# Side-chain substitutions in a nanobody against a Bifidobacterium transcription regulator

The target, a transcription regulator from Bifidobacterium: MRLVLQQMTYFVAVVEEGTFLRAAERCNISQSAISQQIKALEGRLGVPLLRRSGRGFELTEAGEYFYNRSRSLLRSVDTLTKRTREIGDQAHSSLAVGYLHLSARLNSCKR

The starting nanobody, numbered sequentially along its chain: QVQLQESGGGLVQPGGSLRLSCAASGTTISDDYHGWYRQAPGKERELVASISIRGTTNYAESVEGRFTISRDNVKNTLYLQMNSLKPEDTAMYYCRDVYYSSWGQGTQVTVSS

Backbone model:
């Protein structure tokens, strides 16, 4: 089973913002799209991460675990990306034009 | 070490108000997702109110419009303002820090005529 880092980023945004609407705005996608991505993530994991509560949602026990671990993992990916770029810039510091970098995929959501 | 200490519970008449406090140490309230939960005798613990890192609040239908969750980042304290209290609100109330999976000891709220 392969996890999609983008779906992790969407899930973390939903939890941090507290609503699908604000998470979708943060990630520059539609509310229906982020909702479908969360459902797809739950399908990959075989368990729900969120459940309906009041007018919003609450985290399941699995959702709490996944959120906590995903926060830490995404920070590590950020560090990996930054350190890789720093090392590459030191080796080829004269050219930085036209590169497509890993963080663009992971930063589809604003911080 | 994360410690959560609830206070502010007590005995109150129907229609009354209470404010619960949850003082946190070893963690920063604004960095984590928090909630207030309650458990009445013979029932499962249920979420009453939550506040996201960005400040978005959510409430159980049974308390919507009567309860307000808030936080004071200077005092590192989570609050639950409970108005228009009903006998059905009688329960042990707990605060929870989701990141550390930590619970407080709880504070009893009893609403009786």
């Amino acid at each position: 089973m392969r996890l999609v880092l983008q779906q992790m980023t969407y899930f973390v945004a939903v939890v941090e913002e507290g609503t699908f609407l604000r998470a979708a705005e943060r990630c520059n996608i539609s509310q229906s799209a982020i909702s479908q991505q969360i459902k797809a993530l739950e399908g990959r994991l075989g368990v729900p991460l969120l459940r309906r509560s009041g007018r919003g949602f609450e985290l399941t026990e699995a959702g709490e675990y996944f959120y906590n671990r995903s926060r830490s993992l995404l920070r590590s990916v950020d560090t990996l990306t930054k350190r890789t770029r720093e090392i590459g810039d030191q080796a080829h510091s004269s050219l930085a034009v036209g590169y497509l970098h890993l963080s663009a995929r992971l930063n589809s959501c604003k911080r | 070490q994360v410690q959560l200490q609830e206070s502010g519970g007590g005995l109150v008449q129907p229609g009354g108000s209470l404010r619960l406090s949850c003082a946190a140490s070893g963690t920063t309230i604004s960095d984590d997702y928090h909630g207030w939960y309650r458990q009445a005798p013979g029932k499962e613990r249920e979420l009453v109110a939550s506040i996201s890192i960005r400040g978005t609040t959510n409430y159980a239908e049974s308390v919507e419009g009567r309860f307000t969750i808030s936080r004071d980042n200077v005092k590192n304290t989570l609050y639950l303002q409970m108005n228009s209290l009903k006998p059905e609100d009688t329960a042990m109330y707990y605060c929870r820090d989701v990141y550390y999976s930590s619970w407080g000891q709880g504070t009893q709220v009893t609403v009786s005529s």

All structures and effects described here come from computational prediction, not from measurement.

## R54G

Binder R54, in CDR2, forms a salt bridge with target E17, rests against it and shares a backbone hydrogen bond with E16, although it also lies near the like-charged R26. With R54G, the nanobody is predicted to be a much looser binder than its parent, the starting design. No reliable bound arrangement emerges. Glycine probably both removes a supporting side chain and makes the loop more flexible.

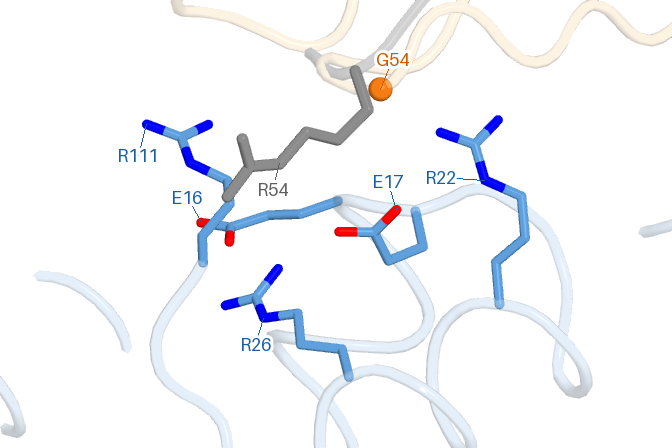
R54G near target E16, E17, R22 and R26, with the old side chain in gray, the new one in orange and target residues in blue. Dashes in these pictures mark polar contacts in a single prediction; the text counts only contacts that most of the models share.

## Y100T

Binder Y100, in CDR3, has no persistent contact with the target. Y100T appears beneficial to predicted binding, and this variant becomes the parent. Threonine makes no lasting contact either, so the contacts do not explain the gain.

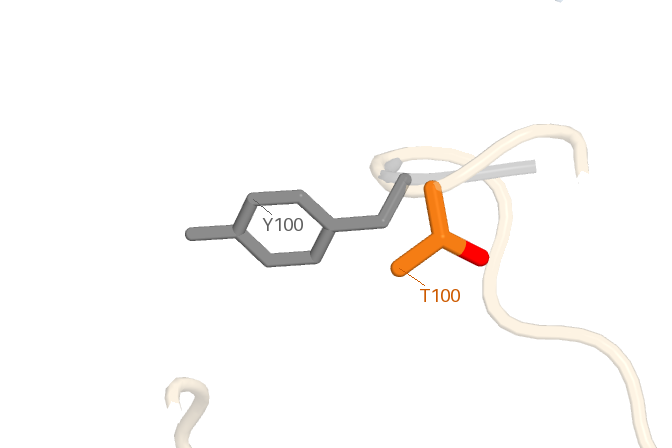
Y100T, with no target residue close enough to be drawn.

## V98G

In CDR3, binder V98 nestles against target L59, E64 and Y67, while its backbone hydrogen-bonds to N68. V98G is expected to leave the nanobody binding far less tightly. The model cannot place the variant with confidence, plausibly because glycine vacates the space that valine fills between a target strand and helix.

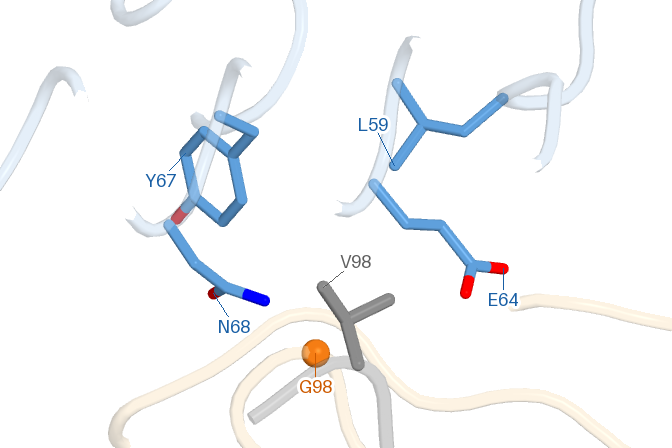
V98G beside target L59, E64, Y67 and N68.

## N58I

Binder N58, in CDR2, hydrogen-bonds to the backbone of target S53, G56 and F57 and lies against G56. N58I yields a binder predicted to grip the target much less firmly than the parent. Its placement is uncertain. Isoleucine has no side-chain donor or acceptor and would presumably leave those backbone groups unpartnered.

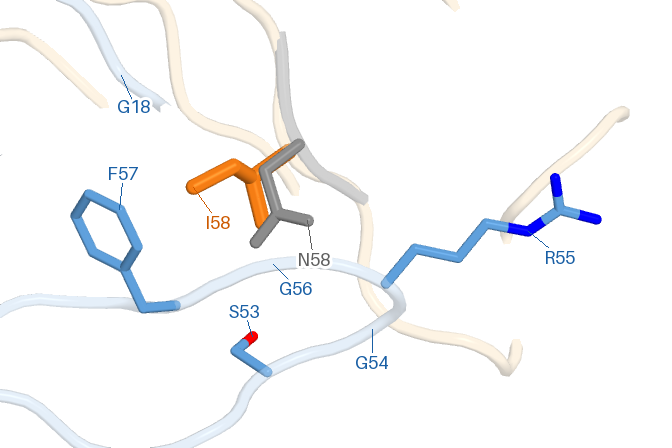
N58I laid onto the parent's pose, near target S53, G56 and F57.

## N58S

N58S replaces the same binder asparagine, and its amide bonded to the target backbone, with a small hydroxyl side chain. Predicted affinity falls sharply relative to the parent. Again no dependable complex is found. Polarity alone seems insufficient, as serine is shorter and cannot span the same partners.

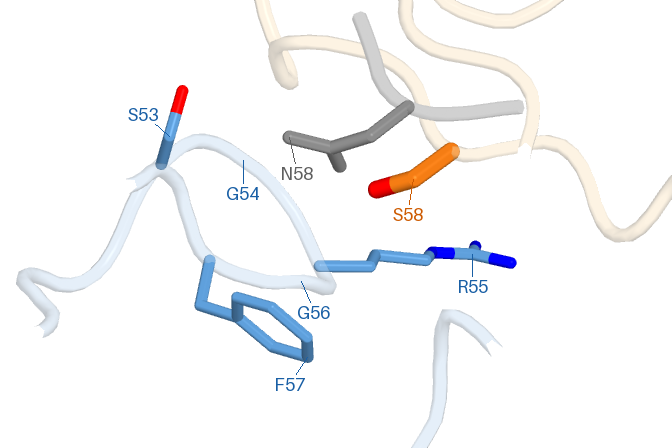
N58S beside the target segment from S53 to F57.

## R54T

In the current parent, binder R54 lies along target E16 and E17, keeping its backbone bond to the first and its salt bridge to the second. Between R54T and the parent, the predicted advantage goes to the parent. Threonine retains the backbone bond and touches E17, and it adds hydrogen bonds to R22 and to the backbone of E16 and E17. These apparently do not make up for losing a long, positive side chain across the acidic pair.

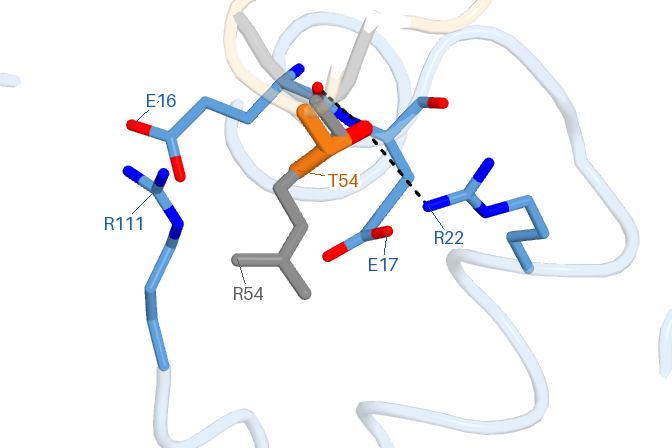
R54T near target E16, E17 and R22.

## S52G

Binder S52, in CDR2, hydrogen-bonds to the backbone of target E16 and E17 at the end of a helix. The S52G variant is modelled as a far looser binder than the parent. It settles into no convincing position. Helix ends expose unpaired backbone groups, and the serine hydroxyl probably anchors CDR2 by satisfying them.

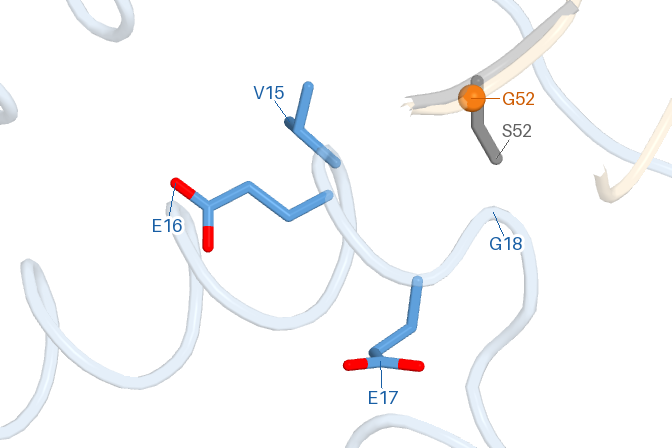
S52G beside target V15, E16, E17 and G18.

## D32E

Binder D32, in CDR1, forms a salt bridge with target R71. D32E appears inconsequential for predicted binding, and the parent is retained. Glutamate makes the same bridge, suggesting that the flexible arginine accommodates either length of acidic side chain.

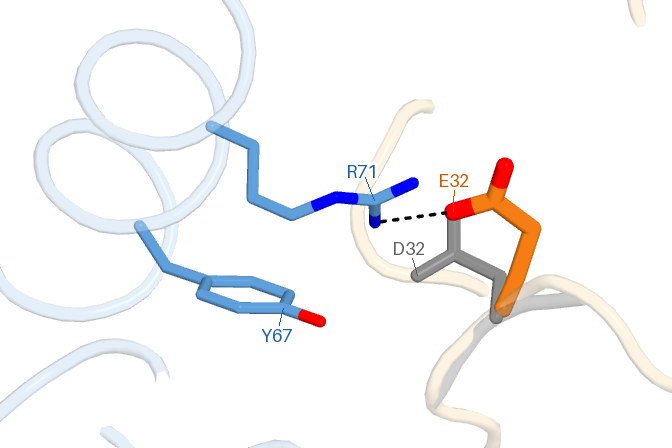
D32E near target Y67 and R71.

## Y99N

In the parent, binder Y99 in CDR3 only grazes target N68. Y99N is expected to leave the nanobody binding more tightly, and it joins Y100T in the new parent. Asparagine hydrogen-bonds to target R71, and a salt bridge appears elsewhere, between binder framework E64 and target R55. The gain may come from exchanging a little-used ring for a compact polar group with a definite partner.

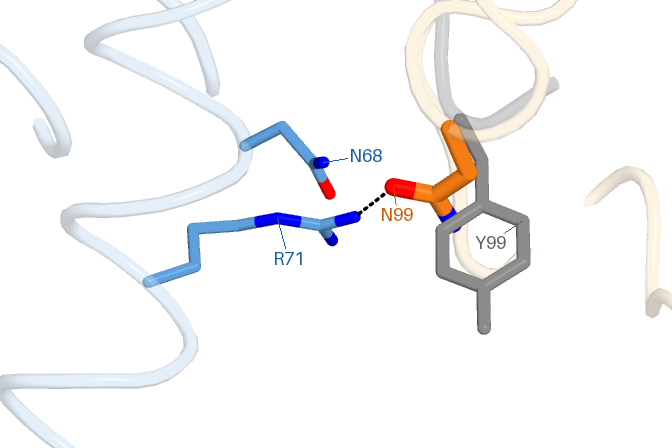
Y99N beside target N68 and R71.

## Y33K

Binder Y33, in CDR1, rests on the nonpolar target residues V15 and L59. Y33K yields a binder computed to hold the target far less firmly than the parent. No trustworthy bound structure results. Lysine gives up the ring's broad surface and would bring a charge to a hydrophobic patch, both likely costs.

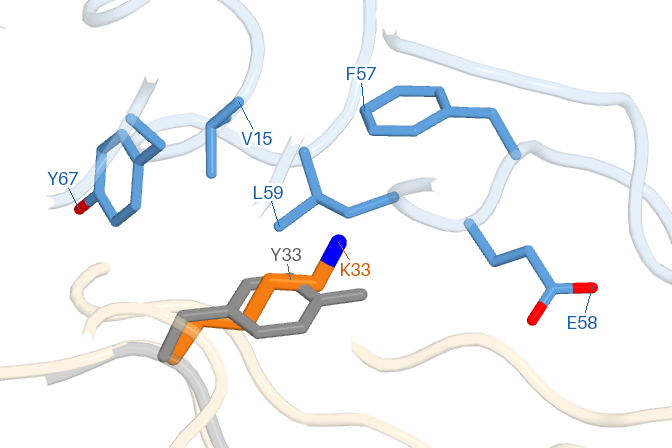
Y33K laid onto the parent's pose, near target V15, L59 and Y67.

## Y33F

Y33F removes only the hydroxyl from the binder ring that covers target V15 and L59. Predicted affinity roughly matches that of the parent, which is kept. Phenylalanine still meets V15, though no longer L59, and binder S52 gains a hydrogen bond to the backbone of target E17. The ring seems to matter more than its hydroxyl.

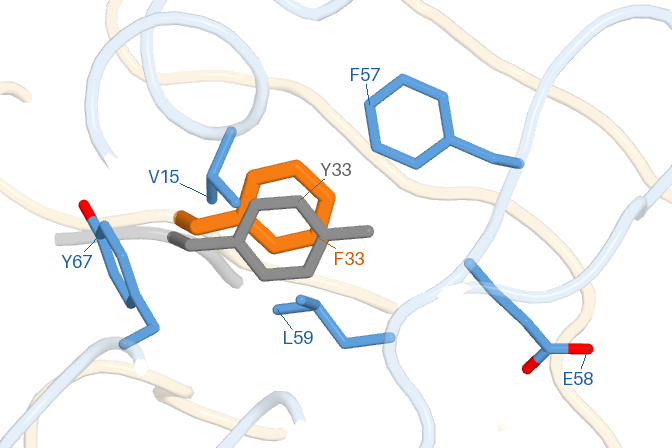
Y33F near target V15, L59 and Y67.

## R54G with Y99N and Y100T

Binder R54 still stretches along target E16 and E17 and pairs with the charge of E17. When R54G is set against this parent, the prediction strongly favors the parent. This time the complex can be modelled: glycine keeps the backbone bond to target E16, its backbone accepts one from R22, and binder S52 reaches the backbone of target E17. Backbone bonding apparently cannot replace the side chain.

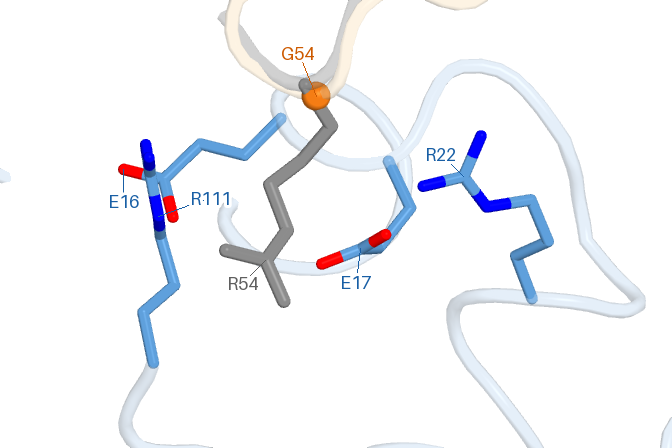
R54G in the later parent, near target E16, E17 and R22.

## I53L

Binder I53, in CDR2, leans against target E16. With I53L, the nanobody is predicted to be about as tight a binder as the parent, so isoleucine stays. Leucine makes the same contact, suggesting that the branching pattern matters little here. The bridge from binder E64 to target R55 disappears without evident cost.

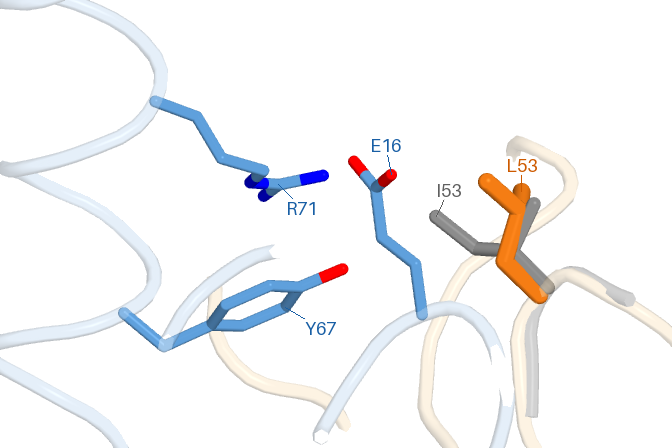
I53L near target E16, Y67 and R71.

## N58H

Binder N58 continues to hydrogen-bond to the backbone of target S53, G56 and F57. N58H appears severely detrimental to predicted binding, and the variant cannot be positioned reliably. Histidine can donate and accept hydrogen bonds, but its ring is bulkier and presents them differently. Taken with the isoleucine and serine variants, this suggests a site fitted to the size and geometry of asparagine.

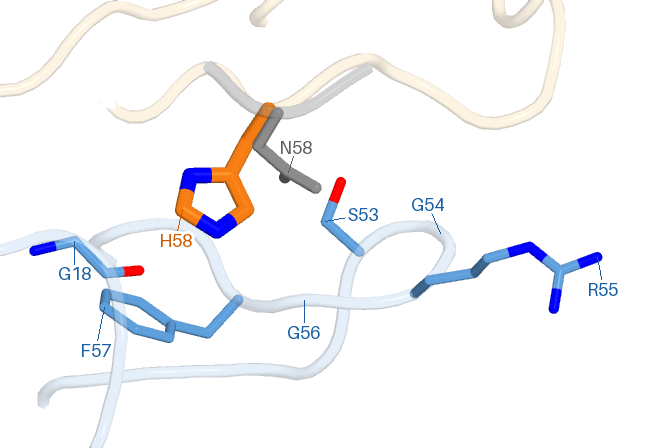
N58H beside target S53, G56 and F57.

## V98I

In this parent, binder V98 sits against target E64. V98I probably leaves modelled binding about as tight as before and is not carried forward. Isoleucine keeps that contact and its backbone hydrogen-bonds to target N68, while the bridge from binder E64 to target R55 is lost. The site seems to have room for a slightly larger branched side chain but no reward for it.

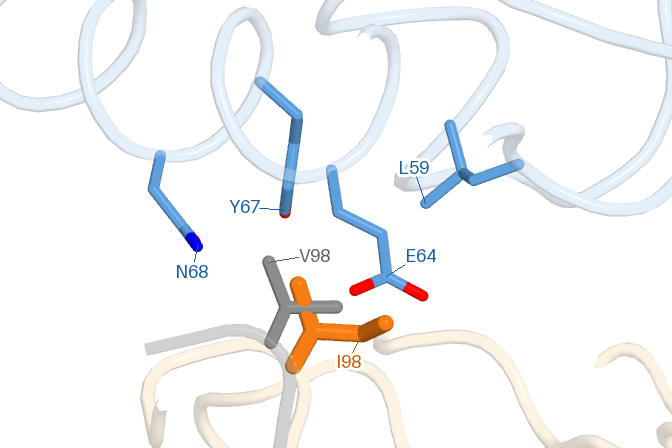
V98I beside target L59, E64, Y67 and N68.

## R96I

Binder R96, in CDR3, forms a salt bridge with target E64. R96I yields a binder expected to grip much less firmly than the parent. The prediction finds no well-defined complex. A short hydrocarbon side chain cannot balance the glutamate, so this charge pair is probably an anchor.

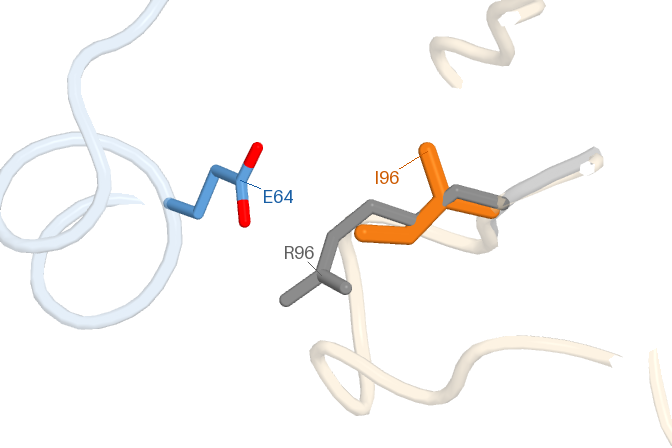
R96I near target E64.

## T56Y

Binder T56, in CDR2, hydrogen-bonds to the backbone of target E17 and touches G18. With T56Y, predicted affinity decreases relative to the parent. Tyrosine lies over target G18 and T19 but loses the hydrogen bond. Binder S52 picks up a bond to the backbone of target E17, and binder E64 parts from target R55. A small hydroxyl close to the helix end seems worth more than wider contact with the loop.

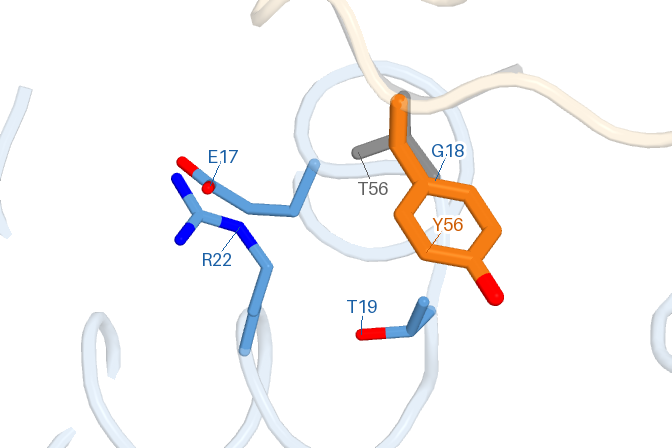
T56Y beside target E17, G18 and T19.

## R54K

R54K exchanges the binder arginine, which lies along target E16 and E17 and bridges to E17, for another long, basic residue. The predicted comparison is about a tie, and arginine is retained. Lysine preserves the backbone bond to E16 and the contact with both glutamates, but forms no salt bridge. Length, perhaps helped by positive charge nearby, therefore seems more important than that particular bridge.

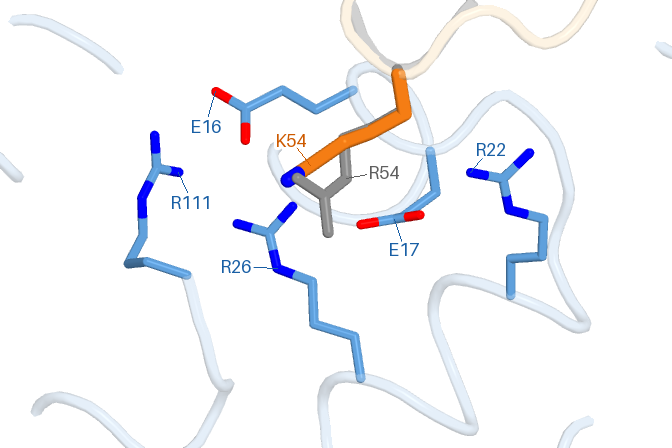
R54K near target E16, E17, R22 and R26.

## The resulting design

The best design carries Y99N and Y100T. It is predicted to bind far better than the starting nanobody, with moderate confidence in the modelled interface.

Its sequence: QVQLQESGGGLVQPGGSLRLSCAASGTTISDDYHGWYRQAPGKERELVASISIRGTTNYAESVEGRFTISRDNVKNTLYLQMNSLKPEDTAMYYCRDVNTSSWGQGTQVTVSS

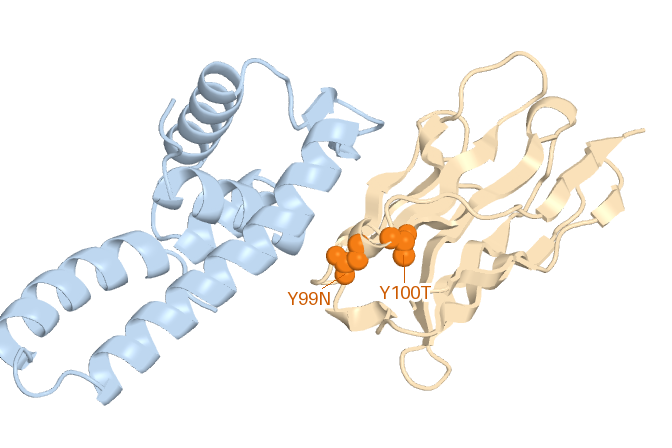
The final complex, with the target in pale blue, the binder in pale orange and the side chains of Y99N and Y100T as orange spheres.

## What the target wants from a binder

The predictions favor a CDR2 that hydrogen-bonds to the target's exposed backbone: serine at binder position 52 and threonine at 56 for the helix end at E16 and E17, and asparagine at 58 for the segment from S53 to F57. Position 54 does best with a long, basic side chain along the target glutamates, and either isoleucine or leucine serves at 53.

Elsewhere they favor an aromatic ring at binder position 33 over target V15, arginine at 96 and valine or isoleucine at 98 against target E64, and an acidic residue at 32 and asparagine at 99 facing target R71. Threonine is preferred to tyrosine at 100, for reasons the contacts do not reveal.

The changes to avoid, on these predictions, are glycine at binder positions 52, 54 or 98, a short side chain at 54, lysine at 33, a bulky ring at 56, and replacing N58 or R96.